# Mutating a minibinder against a RelE/ParE family toxin

The target is a type II toxin-antitoxin system RelE/ParE family toxin from Pseudomonadota.

Target sequence: MPRLIWFPAALGDVQRAYRFLVTKNREAAQKAVGAIRSGVQILRHHPELGRPMEDMDREYREWLVDFGGSGYVILYRYDGEMVFIVAVRHQKEVGYTRVEKTLNP

Starting binder: MTREQYEFILILAIAFGLIAPDEAEDYLLEFGKAVGLTEEEVKEDIKEAEEKYGDPEFFDQRGQYTAREIVKILEENE

Predicted structure:
């Protein structure tokens, strides 16, 4: 089973998703985080399930995590040994937050 | 430190297992105090999170970050 690493930017993405929902419905915010967590664990067991990205290196894939009629898309990279969680976006968002940014922009 | 930041750090420590368990309680007590919680309130929050999210061994990724690293990440995304 591959080792799983969270990129700092992906943690920021999850925080942003949590913050968006918690002001509306705290229970929904907690369930969204849980859905993302469960989706990531699926990728750890089945890292080739996600669809390859057309515009990126072949190791990059997207995985849709269904949540309440919409969902979150997990951008990850699988190199055959490790899964890197690179970014997370809501399905209705356009693109990803700047993925190359680190903890120190 | 905001209450929302404390709550999210609790989620990362307990649900995502990103902070080593032997460090997590100490740092959560520190963060909880910073947002006005008592030690007992923080321990209850930890217990509730463990019940809600289940076993941190779910990811088998304990200790990827220190608590200070997590706080820095979250502050930079504010």
């Amino acid at each position: 089973m591959p080792r799983l690493i969270w990129f700092p930017a992906a943690l920021g993405d999850v925080q942003r998703a949590y913050r968006f929902l918690v002001t509306k419905n705290r229970e929904a915010a907690q369930k969204a985080v849980g859905a993302i967590r469960s989706g990531v664990q699926i990728l750890r067991h089945h890292p080739e399930l996600g669809r390859p990205m057309e515009d990126m290196d072949r190791e990059y894939r997207e995985w849709l995590v269904d949540f309440g009629g919409s969902g979150y898309v997990i951008l990850y990279r699988y190199d055959g040994e490790m899964v890197f969680i690179v970014a997370v976006r809501h399905q209705k968002e356009v693109g990803y937050t700047r993925v190359e940014k680190t903890l120190n922009p | 430190m905001t209450r929302e930041q404390y709550e999210f750090i609790l989620i990362l420590a307990i649900a995502f297992g990103l902070i080593a368990p032997d460090e997590a309680e100490d740092y959560l007590l520190e963060f909880g105090k910073a947002v006005g919680l008592t030690e007992e309130e923080v321990k209850e929050d930890i217990k509730e999170a463990e019940e809600k999210y289940g076993d941190p061994e779910f990811f088998d990724q304990r200790g990827q970050y220190t608590a200070r690293e997590i706080v820095k990440i979250l502050e930079e995304n504010e």

All structures here are computer models, and the binding effects drawn from them are predictions that no experiment has checked.

## Step 1: R62P

Q: What does proline do in place of the binder's loop residue R62?

A: Predicted affinity rises, and this design becomes the reference, the best so far and the base for further mutations. Neither residue has a stable contact with the target. Binder Q61 gains a hydrogen bond to target R44, while binder E7 loses its bond to target Y18. Proline restricts the backbone, so it may help by setting the loop's shape.

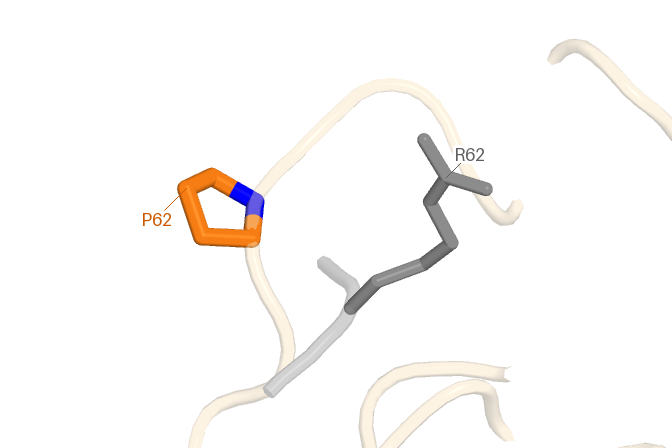
R62P, with the old side chain gray and the new one orange; target residues, blue in close-ups, are too distant to appear here. Only one of the repeated predictions is pictured each time, with dashes for its possible hydrogen bonds; the text goes by what most predictions agree on, which may be fewer bonds.

## Step 2: I11H

Q: How does histidine fare in place of I11 in binder helix 1?

A: Predicted affinity falls sharply. Isoleucine rests against target Y18 and V33, whereas histidine trades Y18 for Q30. Binder E7 regains its bond to target Y18, but binder Y53 loses a hydrogen bond to the target's Q30 backbone, and binder R3 nears the like-charged target R26. A polar ring probably suits this hydrophobic patch poorly.

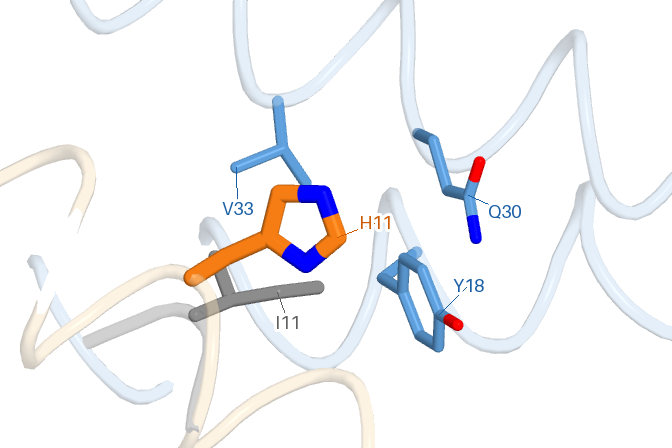
I11H with target Y18, Q30 and V33.

## Step 3: Q64Y

Q: What if the binder's loop residue Q64 becomes tyrosine?

A: Predicted affinity falls. Glutamine lies against target I5 and W6 and hydrogen-bonds to the W6 backbone, while tyrosine finds no lasting contact. Hydrogen bonds from binder E57 and Q61 to target H45 and R44 also disappear. A slender amide seems to fit this target strand better than a bulky ring.

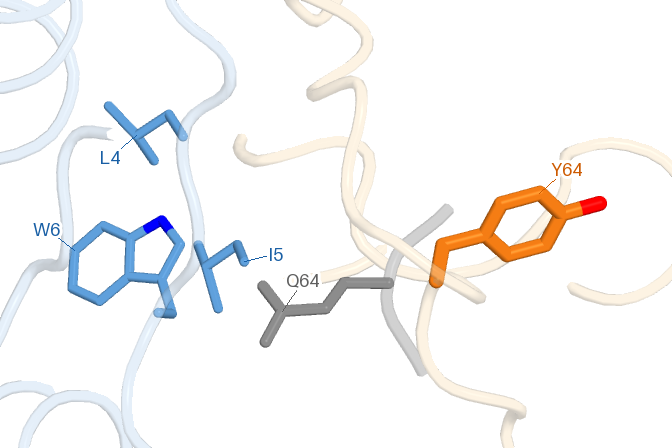
Q64Y with target L4, I5 and W6.

## Step 4: L18F

Q: What comes of exchanging L18, in a binder loop, for phenylalanine?

A: The result is a large fall in predicted affinity. Both side chains touch target W6 and L11, so the contacts do not explain it.

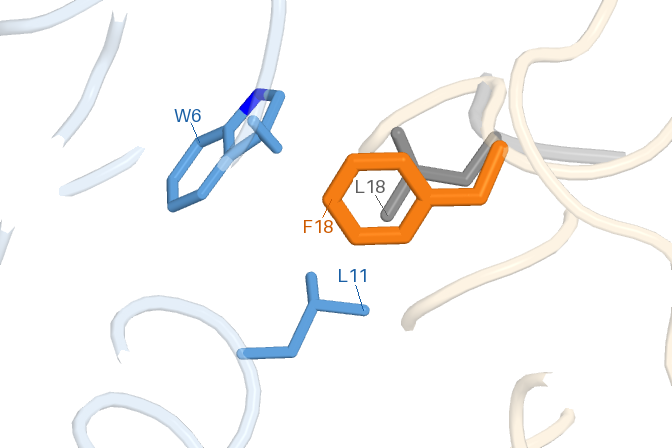
L18F beside target W6 and L11.

## Step 5: L74V

Q: What happens when L74 in binder helix 4 shortens to valine?

A: Predicted affinity rises, and L74V joins the reference. Valine keeps leucine's contact with target Q15 and adds a hydrogen bond to it through the binder backbone. The backbone of binder N77 now bonds to target R19, and binder E7 bonds to target Y18 again. The compact, nonpolar side chain may let this helix end settle more snugly.

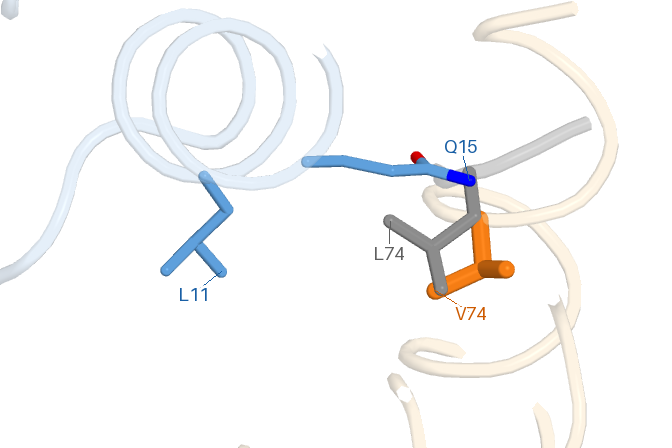
L74V with target L11 and Q15.

## Step 6: F16Y/Y27K/K52R/Y53F

Q: How do F16Y in binder helix 1, Y27K in helix 2 and K52R/Y53F in helix 3 fare together?

A: With this set, predicted affinity rises, and all four enter the reference. Binder Y16 retains the ring contacts with target W6, V33 and R37, reaches V14, and hydrogen-bonds to the V33 backbone, which phenylalanine's side chain cannot do. Binder R52 replaces lysine's hydrogen bond to target Q30 with packing and forms a salt bridge to target E27.

Binder F53 shifts its packing from target Q30 and G34 to G34 and R37, while position 27 stays off the interface. Binder I11 gains contact with target V33, and binder E4 loses a salt bridge to target R19. No single mutation can take the credit.

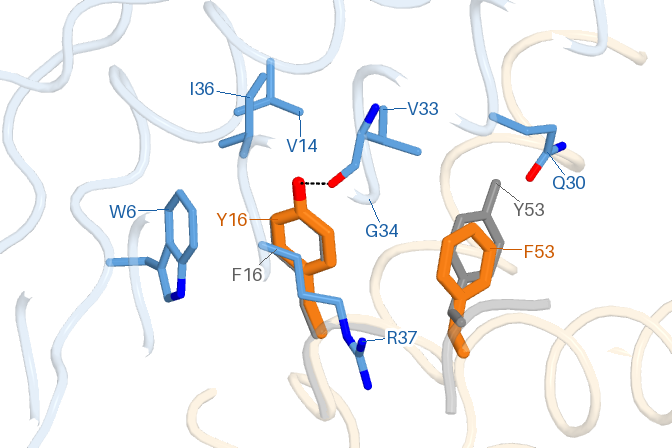
F16Y and Y53F with target W6, V14, Q30, V33, G34 and R37.

## Step 7: A15V/L18A/R52K/Q64D

Q: What about A15V/R52K in the binder's helices with L18A/Q64D in its loops?

A: Predicted affinity falls steeply. Binder V15 touches target R37 but lacks alanine's backbone hydrogen bond to it, and binder A18 no longer reaches target W6 or L11. Binder K52 loses the salt bridge to target E27, while binder D64 only grazes target L4 and I5, without the bond to W6. Any of these losses could contribute.

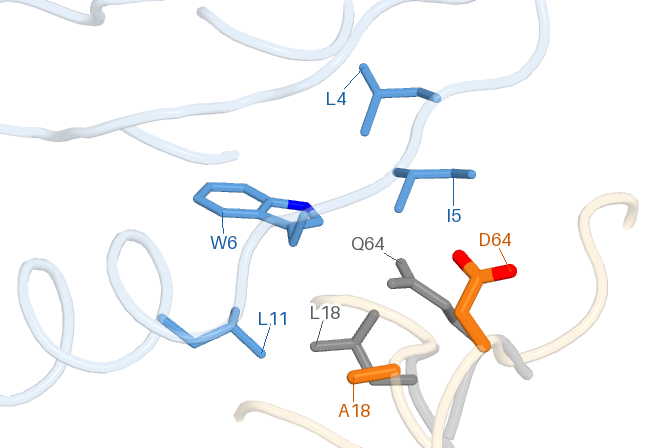
Q64D and L18A with target L4, I5, W6 and L11.

## Step 8: Y16F/F59N/Q64I/V74H

Q: How does the binder respond to Y16F/V74H in its helices and F59N/Q64I in a loop?

A: There is a sharp fall in predicted affinity. Binder F16 gives up the bond to the target's V33 backbone, and binder I64 leaves target I5 and W6. Binder N59 loses phenylalanine's contacts with target L4, R37, V40, Q41 and R44, although binder H74 still bonds to target Q15. The individual effects cannot be separated.

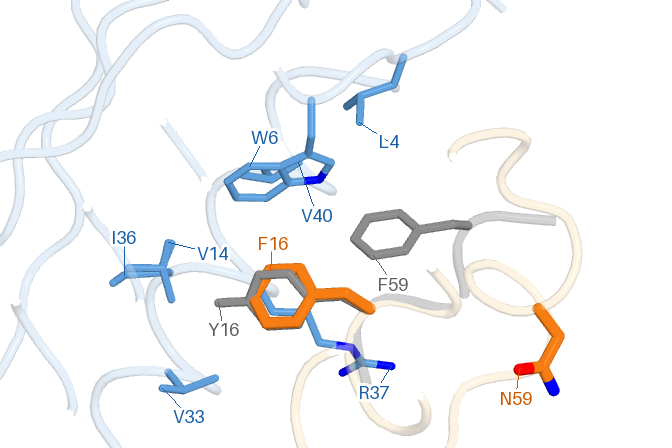
Y16F and F59N with target L4, W6, V14, V33, R37 and V40.

## Step 9: F58Y

Q: What does adding a hydroxyl to the binder's loop residue F58 do?

A: Predicted affinity holds about level, and the reference keeps F58. Either ring lies against target R37 and Q41. Tyrosine hydrogen-bonds to their backbones, where F58 uses its own backbone to bond to Q41. New hydrogen bonds need not pay off, since polar groups must shed water to form them.

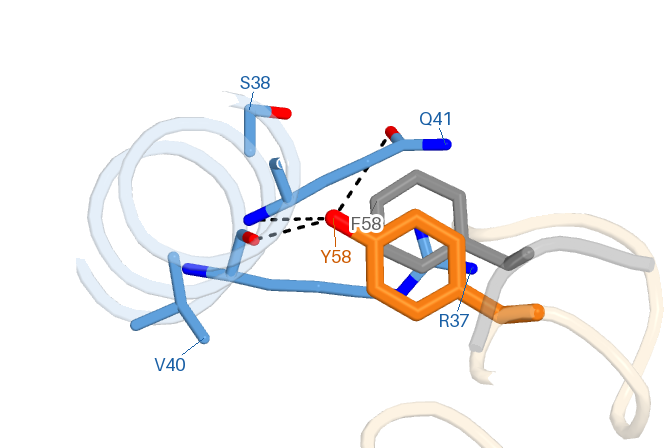
F58Y with target R37, S38, V40 and Q41.

## Step 10: Y16F/E57D/Q64E/I73P

Q: What follows from Y16F/I73P in the binder's helices plus E57D/Q64E in a loop?

A: Predicted affinity falls heavily, and the binder cannot be placed reliably on the target. In the reference, binder Y16 and Q64 bond to the target backbone, E57 skims target Q41, and binder I73 covers target P8 and L11. Proline may disrupt helix 4, but its effect is not isolated.

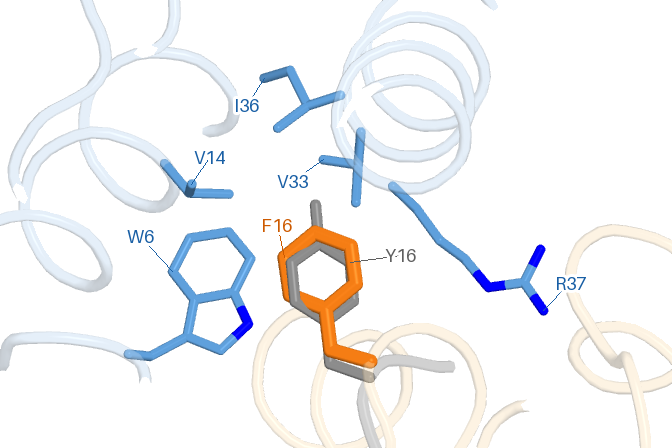
Y16F with target W6, V14, V33, I36 and R37.

## Step 11: F59L

Q: What if leucine replaces the binder's loop residue F59?

A: Predicted affinity is essentially unchanged, so F59 stays. Phenylalanine touches target L4, R37, V40 and Q41, and its backbone bonds to R44, whereas leucine makes no persistent contact. The contacts leave this tolerance unexplained, but it shows that a well-connected residue can be replaceable.

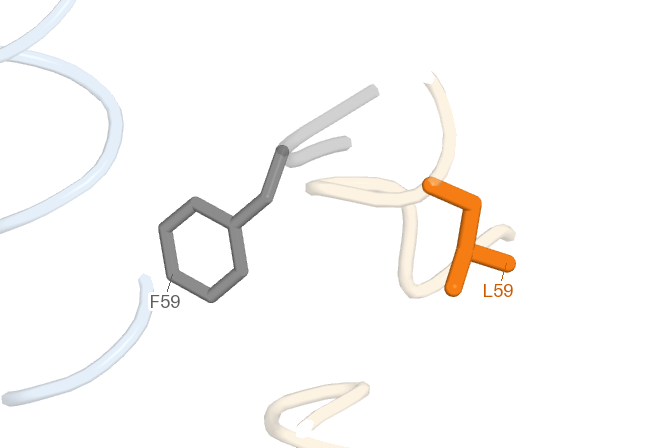
F59L, with the old binder overlaid on the new pose and no target residue near enough to draw.

## Step 12: E4D/F8R/F53A/F58W

Q: Where do E4D/F8R in binder helix 1, F53A in helix 3 and F58W in the following loop lead?

A: Predicted affinity falls a long way, leaving the binding pose uncertain. In the reference, binder E4 meets target R19 and V22, and binder F8 lies across target V14, Q15 and Y18. Binder F53 and F58 both touch target R37. Removing rings and adding positive charge near an arginine-rich surface are plausible causes.

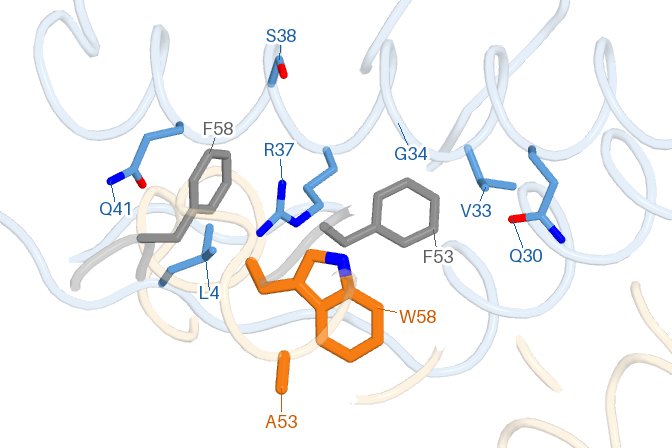
F53A and F58W overlaid on the reference pose, with target Q30, G34, R37 and Q41.

## Step 13: E4D/Y16W/Q61F/Y65W

Q: How do E4D/Y16W in binder helix 1 combine with Q61F/Y65W in a loop?

A: Together they bring a large fall in predicted affinity. The new rings all touch the target, but binder positions 16, 61 and 65 lose their hydrogen bonds to the backbones of target V33, L4 and W6, respectively. Binder D4 merely brushes target Y18 and V22. Extra bulk appears to be a poor substitute for well-placed polar groups.

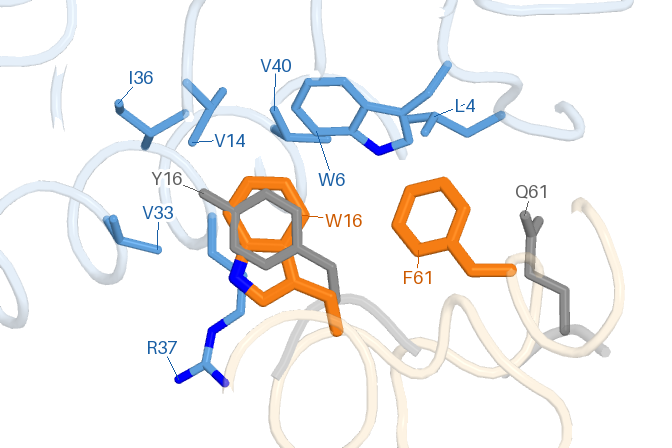
Y16W and Q61F with target L4, W6, V14, V33 and R37.

## Step 14: E7I

Q: What does isoleucine do in place of E7 in binder helix 1?

A: Predicted affinity falls sharply, and no trustworthy pose emerges. Glutamate hydrogen-bonds to target Y18 and forms a salt bridge with target R26. Isoleucine's side chain can do neither, which suggests that this polar pairing anchors the helix.

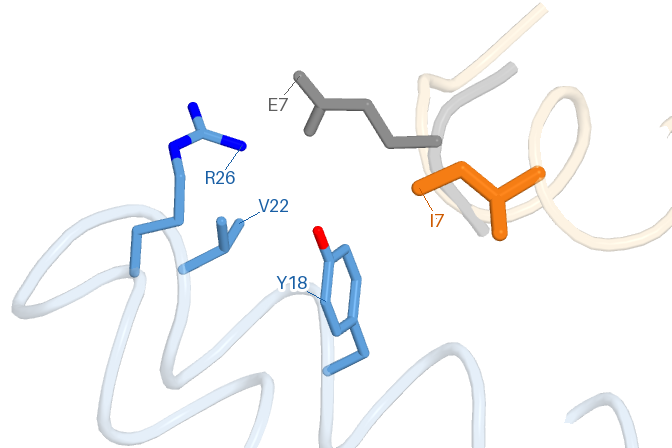
E7I overlaid on the reference pose, with target Y18, V22 and R26.

## Step 15: F53M/F58V/Q61K/V74A

Q: What is the effect of F53M/V74A in the binder's helices with F58V/Q61K in a loop?

A: Predicted affinity falls far below that of the reference, with no dependable model of the complex. The mutations remove rings that lie against target R37 and trim the side chain beside target Q15. They also put a positive charge where binder Q61 bonds to target R44. Lost packing and repulsion may both matter.

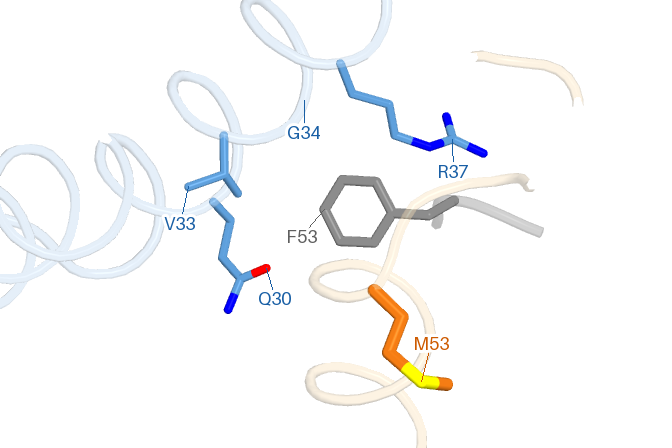
F53M overlaid on the reference pose, with target Q30, V33, G34 and R37.

## Step 16: V74D

Q: How does aspartate compare with V74 in binder helix 4?

A: With aspartate, predicted affinity falls steeply and the binder's placement becomes unclear. Valine nestles against target Q15 and bonds to it through its backbone. A charged group may be costly to bury there, and aspartate also tends to destabilize helices.

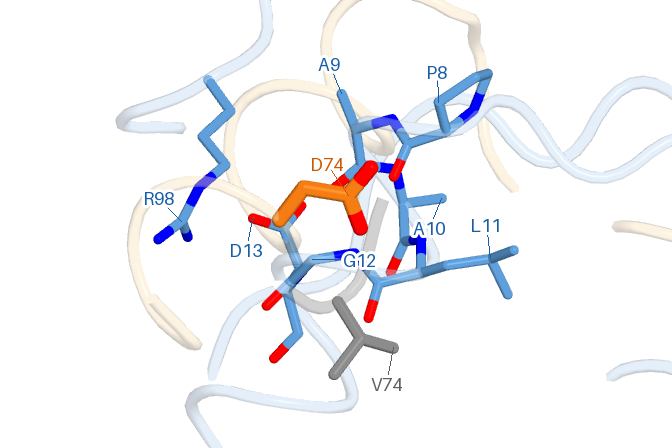
V74D overlaid on the reference pose, with target residues including P8, L11, G12 and D13.

## Step 17: F8W

Q: What happens when F8 in binder helix 1 grows to tryptophan?

A: Predicted affinity falls. The larger ring keeps its contacts with target V14, Q15 and Y18 and adds V33, and binder R52 gains a hydrogen bond to target Q30. However, binder E4, I11 and Y65 lose their packing against target V22, V33 and L11, respectively. Tryptophan seems to gain its reach at their expense.

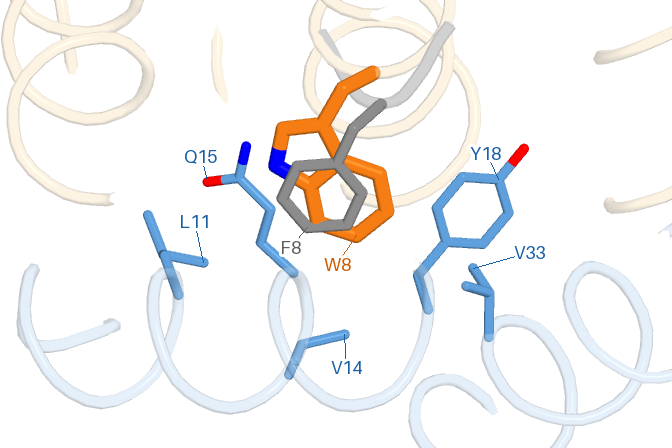
F8W with target L11, V14, Q15, Y18 and V33.

## The final design: F16Y/Y27K/K52R/Y53F/R62P/L74V

The best design is the reference from step 6, which also carries the mutations from steps 1 and 5. Its predicted affinity is far above the starting binder's, and its interface is modeled with confidence.

Final binder: MTREQYEFILILAIAYGLIAPDEAEDKLLEFGKAVGLTEEEVKEDIKEAEERFGDPEFFDQPGQYTAREIVKIVEENE

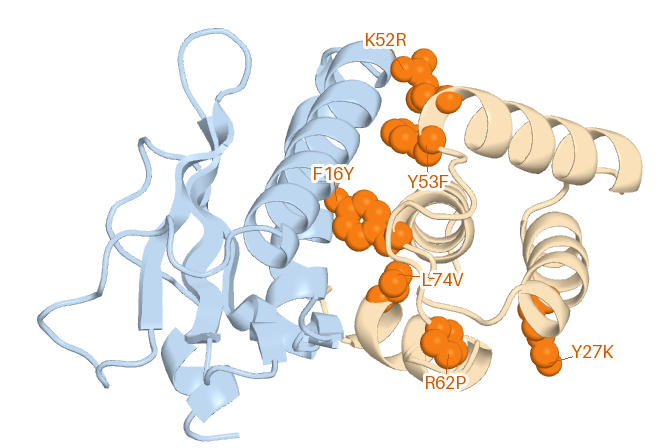
The final complex, with the target pale blue, the binder pale orange and side chains that differ from the start as orange spheres.

## What this target wants from a binder

On binder helix 1, the predictions favor glutamate at 7 to meet target Y18 and R26, with phenylalanine at 8 and isoleucine at 11 covering the patch around target V14, Y18 and V33. They prefer leucine at binder position 18 against target W6 and L11, valine at 74 beside target Q15, and proline at 62 away from the interface.

They also appear to favor side chains that hydrogen-bond to the target backbone, namely binder Y16, Q61, Q64 and Y65, though only Q64 is tested alone. Binder R52 opposite target E27 and F53 against target R37 have support only from combined mutations. At binder position 58, either phenylalanine or tyrosine serves, and 59 tolerates leucine.

The predictions argue against larger rings at binder positions 8, 18 and 64, histidine at 11, aspartate at 74, and exchanging the acid at 7 for a hydrophobic side chain.